A nanobody against a HEPN domain-containing protein

The nanobody covers a largely acidic surface of its target, a HEPN domain-containing protein. Helices and adjoining loops form this patch, with hydrophobic side chains lying among the glutamates and aspartates.

Target sequence: MSDELWCLWLQRAKSNLARAEFGRPAPDILYEDLCFDAQQACEKSLKALMIYFNVEVPRTHSIGYILKLIDESGKVHVPEILKEAAILTDYAVTTRYPGDWEPINEDEYKQAVSLAQEVYKWVLSIIK

Starting nanobody: QVQLQESGGGLVQPGGSLRLSCAASGFTPFRTTLSWVRQAPGEGREWVSSIDWSEGFPFYAKSVKGRFTIARDNVKNTLYLLMDSLKSDDTAVYYCAKSRLLLYGSPDSWGQGTQVTVSS

Structure prediction before any mutation:
Amino acid sequence: MSDELWCLWLQRAKSNLARAEFGRPAPDILYEDLCFDAQQACEKSLKALMIYFNVEVPRTHSIGYILKLIDESGKVHVPEILKEAAILTDYAVTTRYPGDWEPINEDEYKQAVSLAQEVYKWVLSIIK
Amino acid sequence: QVQLQESGGGLVQPGGSLRLSCAASGFTPFRTTLSWVRQAPGEGREWVSSIDWSEGFPFYAKSVKGRFTIARDNVKNTLYLLMDSLKSDDTAVYYCAKSRLLLYGSPDSWGQGTQVTVSS
């Protein structure tokens, strides 16, 4: 068996990121779903890093809290620019529960994908 | 309909402190960033600080980090800026602004501004 549970988490993160990056090839695909995928890619990337460091993984979707725990672990310093990914947390909530919130626009989508890409790339740079 | 109303500006001596408030309404608590942006006489707008409303995660411009504190009160829907160690360079009209993007998008709503003057 692979001892590399973090590999499985990274594989799932990459899958989420690929869906987010693909965009809207059909008009029925909503930015809300793509931003959810970006949040999931980011969350899973960071949780993979925690597993790699043998740090306990919290049961949360909060990107800000996960980044805080990683930084406090002393295993690695989280670059200040990556802390901006904390805004992705909201996409785990608003896209799961349709309501009266404003639709996600293209600029928000592009920012979400960019942040998820930067976190994923950073995690890969730490793991091997 | 988003409404933003600043208060708490005034005249203060260098090294002094001031607390700005922004009464905010008509926005959802998710995907909302509230910011302080200032404009000195004859200058463009300068981003000061932002807070992610839903989680309260703060961000600061380099020029104010360590001196200013942004905070929010979810119950009163009020944004605060606690300004310490004020300098003459902090003299500006301070605006409360709402945006969807944390740092790089244009705000879609603005308050009327409150004047902060730091002079000896």

The structures and the changes in binding described here come from computation, and none has been measured. Each variant is made from the template, the best design so far, and is ranked against it. Numbering is sequential along each chain and follows no antibody scheme. All substitutions are in the nanobody.

1. R100→S, in CDR3, ranks lower than the template. The arginine forms salt bridges with target E102 and E108 and a hydrogen bond to the backbone of target P103. Serine has neither the charge nor the reach for this, which probably explains the result, although the variant cannot be placed reliably on the target.

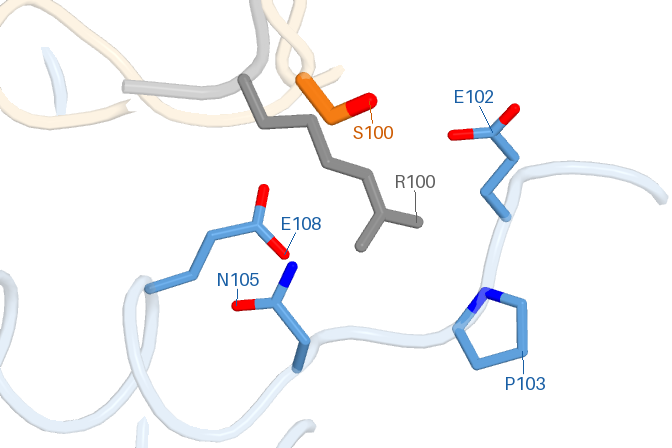
R100→S laid onto the template's pose near target E102, P103 and E108, with the old side chain gray, the new one orange and target residues blue. Here and below, any dashes link polar atoms that lie close in one sampled model; only those that persist from model to model count as bonds in the text.

2. R100→Y is predicted to be damaging. No dependable binding geometry emerges. Tyrosine is large and can form hydrogen bonds, so the loss suggests that those properties cannot replace a positive charge beside target E102 and E108.

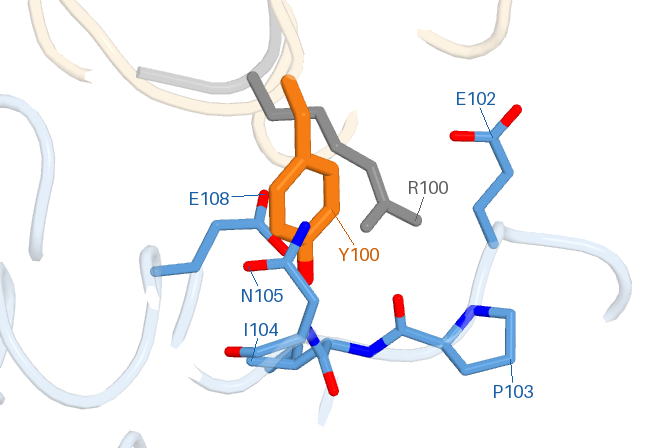
R100→Y laid onto the template's pose, with target E102, I104 and E108.

3. F30→Y, in CDR1, is predicted to be tolerated, ranking about level with the template. The phenylalanine rests against target T94 and W101, whereas the tyrosine lies against target V93. Either ring seems to find a place here, and the template keeps F30.

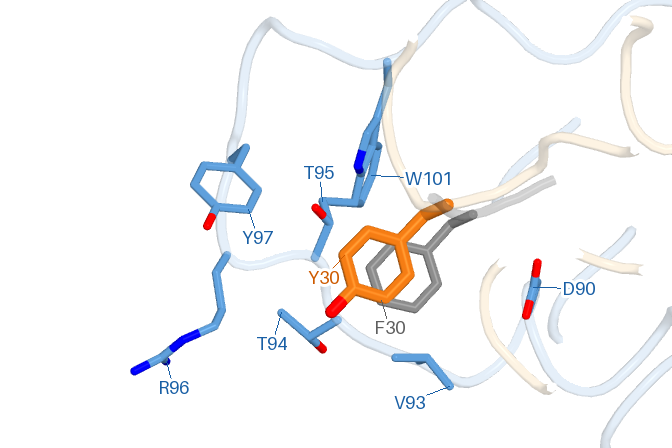
F30→Y beside target V93, T94 and W101.

4. R31→L with R100→F ranks lower. Binder R31, in CDR1, pairs with target E108, hydrogen-bonds to the backbone of target E102 and lies along T94 and I104. The variant's position is uncertain, but exchanging both arginines for hydrophobic residues plausibly leaves the glutamates without partners. The cost of each substitution cannot be separated.

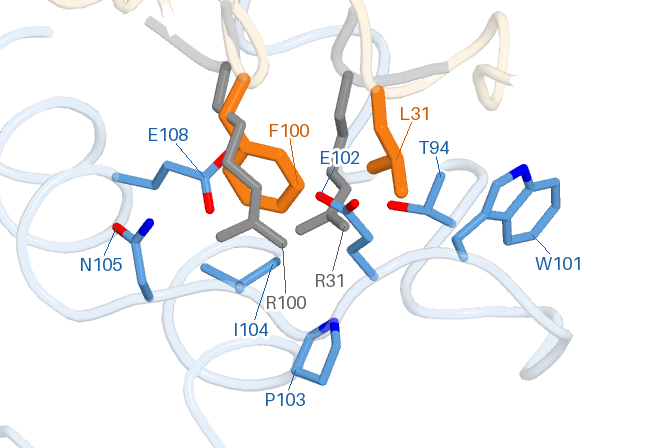
R31→L and R100→F laid onto the template's pose, near target T94, E102, I104 and E108.

5. Combining P29→D with E55→D is predicted to be damaging. Binder P29 has no consistent target contact, while E55, in CDR2, hydrogen-bonds to target S62 and touches T89. The shorter aspartate may fall short of that serine, or losing proline may alter CDR1. Without a reliable structure, neither explanation is established.

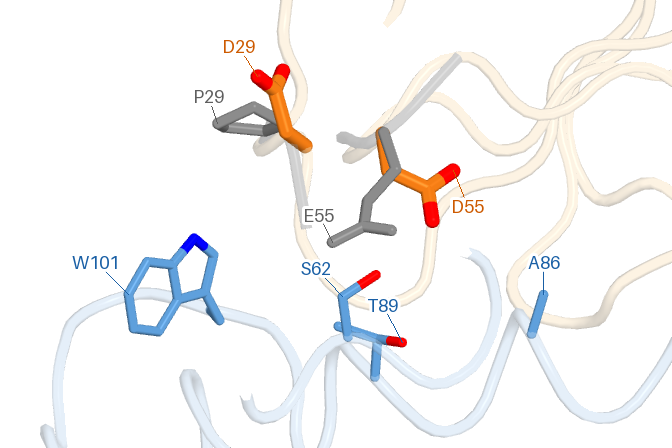
P29→D and E55→D laid onto the template's pose, with target S62, T89 and W101.

6. With R100→G, the design ranks lower. Glycine removes the side chain that reaches target E102 and E108 and may also loosen CDR3, though the modelled complex is too uncertain to show this.

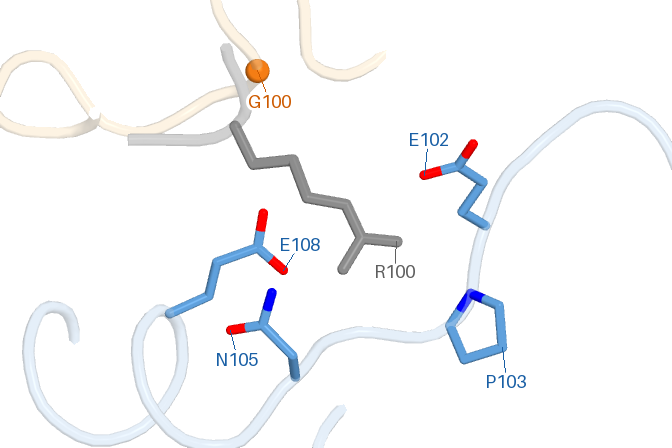
R100→G near target E102, P103 and E108.

7. F30→G together with R100→S ranks lower. The pair removes the ring against target T94 and W101 along with the arginine's salt bridges, and no clear binding arrangement results. Since R100→S ranks lower alone, this says little about glycine at binder position 30.

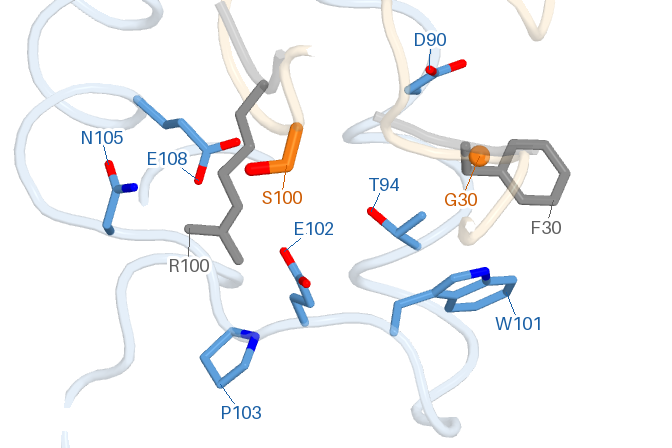
F30→G and R100→S laid onto the template's pose, with target T94, W101, E102 and E108.

8. L103→R, in CDR3, is predicted to be advantageous. Leucine simply leans on target E84, in a helix, while arginine forms a salt bridge with it, a likely source of the gain. Hydrogen bonds also appear from binder R31 to the backbone of target P103, and from the backbone of binder L102 to target Q111. This variant becomes the template.

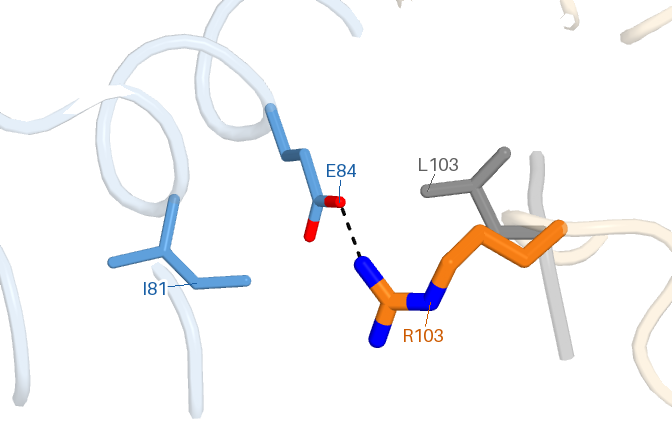
L103→R beside target I81 and E84.

9. S54→Y, in CDR2, ranks lower. The serine's hydrogen bond to target D90 gives way to ring packing against target V93. Binder T28 and F30 also lose touch with target W101, and binder R31 loses its bond to the backbone of target P103. In this setting the new packing apparently fails to repay those losses.

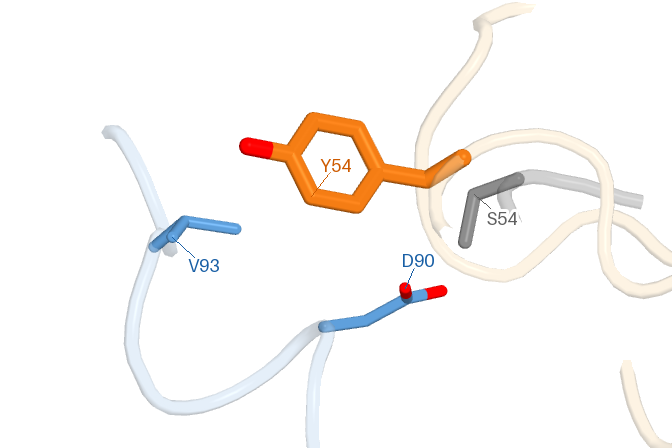
S54→Y with target D90 and V93.

10. R103→S is predicted to be severely damaging. Serine cannot keep the salt bridge to target E84, and the variant has no trustworthy placement. Because leucine also serves at this position, the large drop may reflect lost side-chain bulk as well as lost charge.

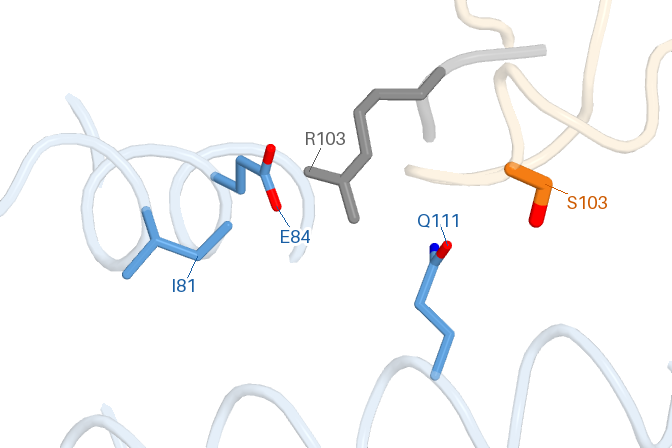
R103→S laid onto the template's pose, near target I81, E84 and Q111.

11. D52→T with S54→Y ranks higher. Binder D52, in CDR2, holds a negative charge close to target D90, while the neutral threonine only grazes target I87. The tyrosine now lies against both D90 and V93 of the target. Binder L101 gains contact with target I87 and D90 and a backbone hydrogen bond to Q111, although binder R31 gives up its bonds to target E108 and P103. Only D52→T separates this design from variant 9, so threonine helps when tyrosine is present, perhaps by relieving repulsion and letting the ring settle over target D90. Its effect alone is untested. Both substitutions enter the template.

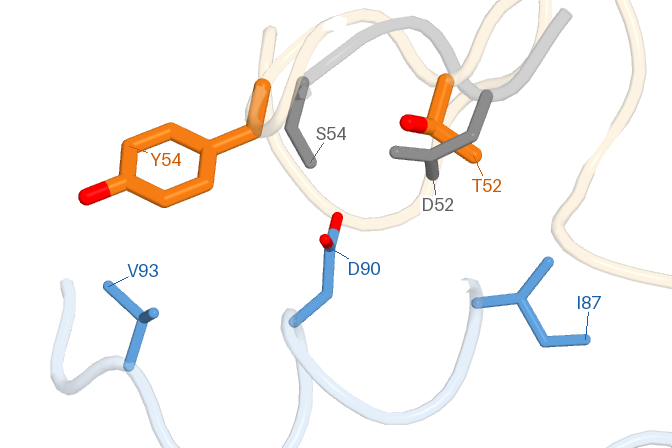
D52→T and S54→Y beside target I87, D90 and V93.

12. E55→R ranks far lower. The glutamate sits near the like charge of target D90, but it also hydrogen-bonds to target S62 and T89. Arginine cannot accept hydrogen bonds from those hydroxyls as a carboxylate can. The variant's geometry is unresolved, but these local bonds probably matter more than the surface's overall charge.

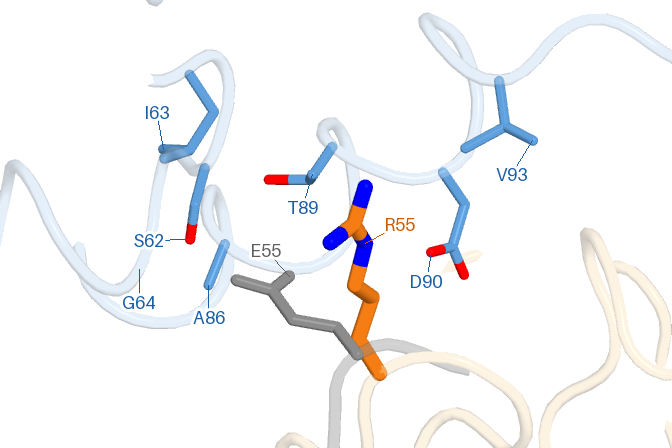
E55→R among target S62, G64, T89 and D90.

13. R103→L, which restores the starting residue, ranks higher. In the template, arginine forms salt bridges with target E84 and E118 and touches L115. Leucine instead nestles against target E84, I87 and Q111, keeping the backbone hydrogen bond to Q111. Binder Y104 gains a hydrogen bond to target E84, and binder R31 gains contact with target W101. The contrast with variant 8 suggests that the CDR2 substitutions change which side chain fits best here. L103 is carried forward.

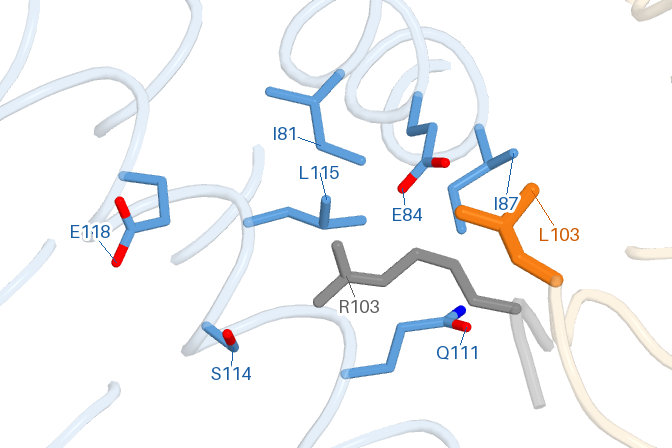
R103→L with target E84, I87, Q111, L115 and E118.

14. Pairing F30→G with L103→P is predicted to be very damaging. Glycine leaves only glancing contact where the ring lies against target V93 and W101. Proline still meets target E84 and I87 but loses the backbone hydrogen bond to Q111, plausibly because it has no amide hydrogen. Backbone bonds from binder R31 to target D90 and from binder L101 to target Q111 also go, as does the salt bridge from binder K65 to target E80. New bonds elsewhere do not compensate, and either substitution could dominate the loss.

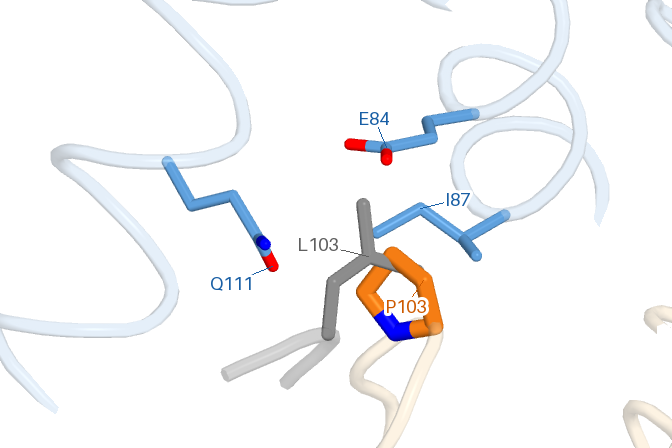
L103→P beside target E84, I87 and Q111.

15. Y54→E with L101→Q ranks far lower. Glutamate gives up the ring's packing and hardly reaches target D90, whose charge it shares. Glutamine keeps a backbone hydrogen bond to target Q111 but loses the one to E108, along with leucine's packing against target I87, D90 and Y91. Lost nonpolar contact is a likely cause, though it cannot be assigned to one site.

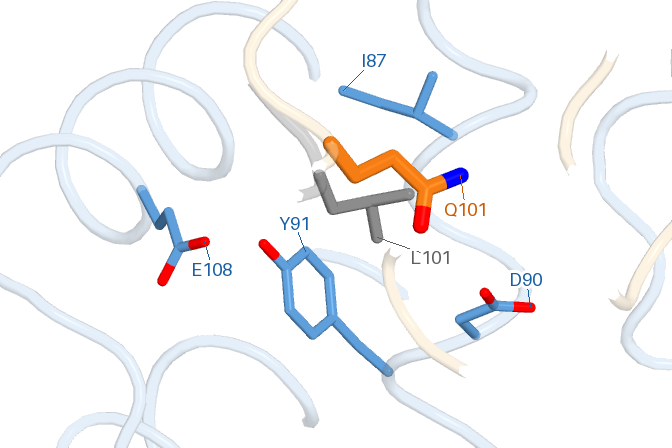
L101→Q near target I87, D90, Y91 and E108.

16. R100→S, now made in the current template, is predicted to be strongly damaging. Serine only brushes target E108, and the salt bridges and the bond to target P103 disappear. The rest of CDR3 rearranges: binder L102 moves from target D107 to I87, Y91 and A112, and binder L103 leaves target E84. The arginine therefore seems to help position the whole loop.

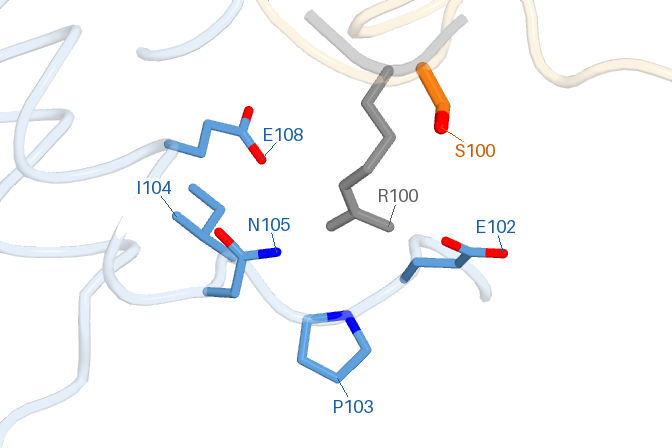
R100→S with target E102, P103 and E108.

17. R100→K ranks lower. Lysine keeps the salt bridge to target E102 and still touches E108, but it loses the salt bridge to E108 and the hydrogen bond to the backbone of P103. Positive charge alone appears insufficient, probably because arginine's broad guanidinium group can engage several partners at once.

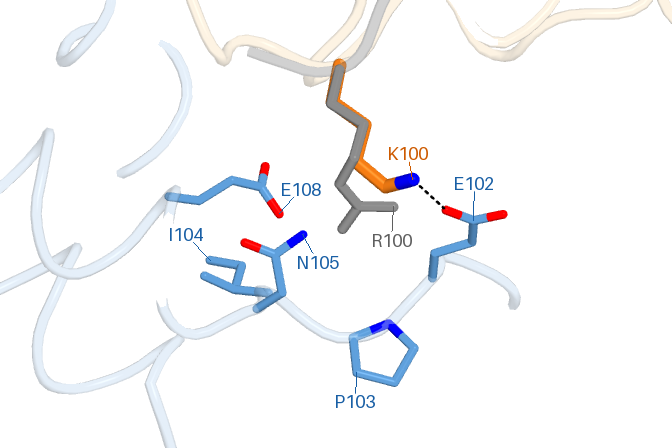
R100→K with target E102, P103 and E108.

The best design overall is variant 13, which differs from the start only by D52→T and S54→Y. It ranks far higher than the starting nanobody, and its interface is predicted with moderate confidence.

Final nanobody: QVQLQESGGGLVQPGGSLRLSCAASGFTPFRTTLSWVRQAPGEGREWVSSITWYEGFPFYAKSVKGRFTIARDNVKNTLYLLMDSLKSDDTAVYYCAKSRLLLYGSPDSWGQGTQVTVSS

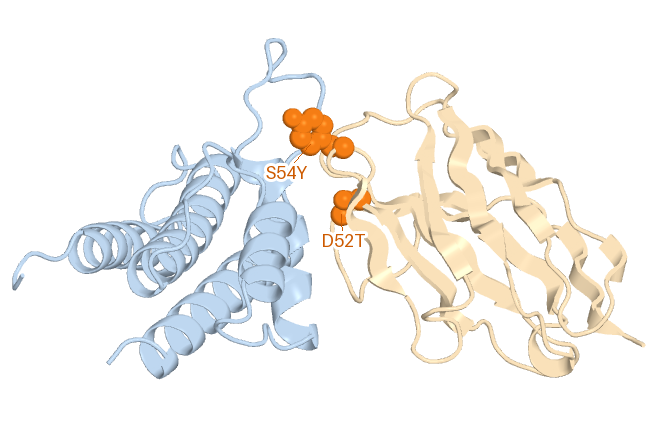
The final complex, with the target pale blue, the nanobody pale orange and the side chains that differ from the start as orange spheres.

For this target, the predictions favor a CDR3 anchored by arginine at binder position 100, facing target E102, P103 and E108. Every replacement tried there ranks lower, including lysine. Binder L101 and L103 cover target I87 while their backbones bond to target Q111. Position 103 suits leucine or arginine depending on context, with leucine preferred alongside the final CDR2.

In CDR2, the predictions favor neutral T52 paired with aromatic Y54 over target D90 and V93, and glutamate at binder position 55 for target S62 and T89. In CDR1, position 30 accepts phenylalanine or tyrosine, while R31 pairs with target E32 in the final model. Binder F57, F59, K65, L102 and Y104 also meet the target, but their preferences are untested.

The predictions argue against small residues at binder position 100, serine at 103, arginine at 55, and tyrosine at 54 while D52 remains. Glycine at 30, proline at 103, glutamate at 54 and glutamine at 101 are suspect, though each is seen only alongside another substitution. Even on this acidic surface, added positive charge is favored only where the local contacts suit it.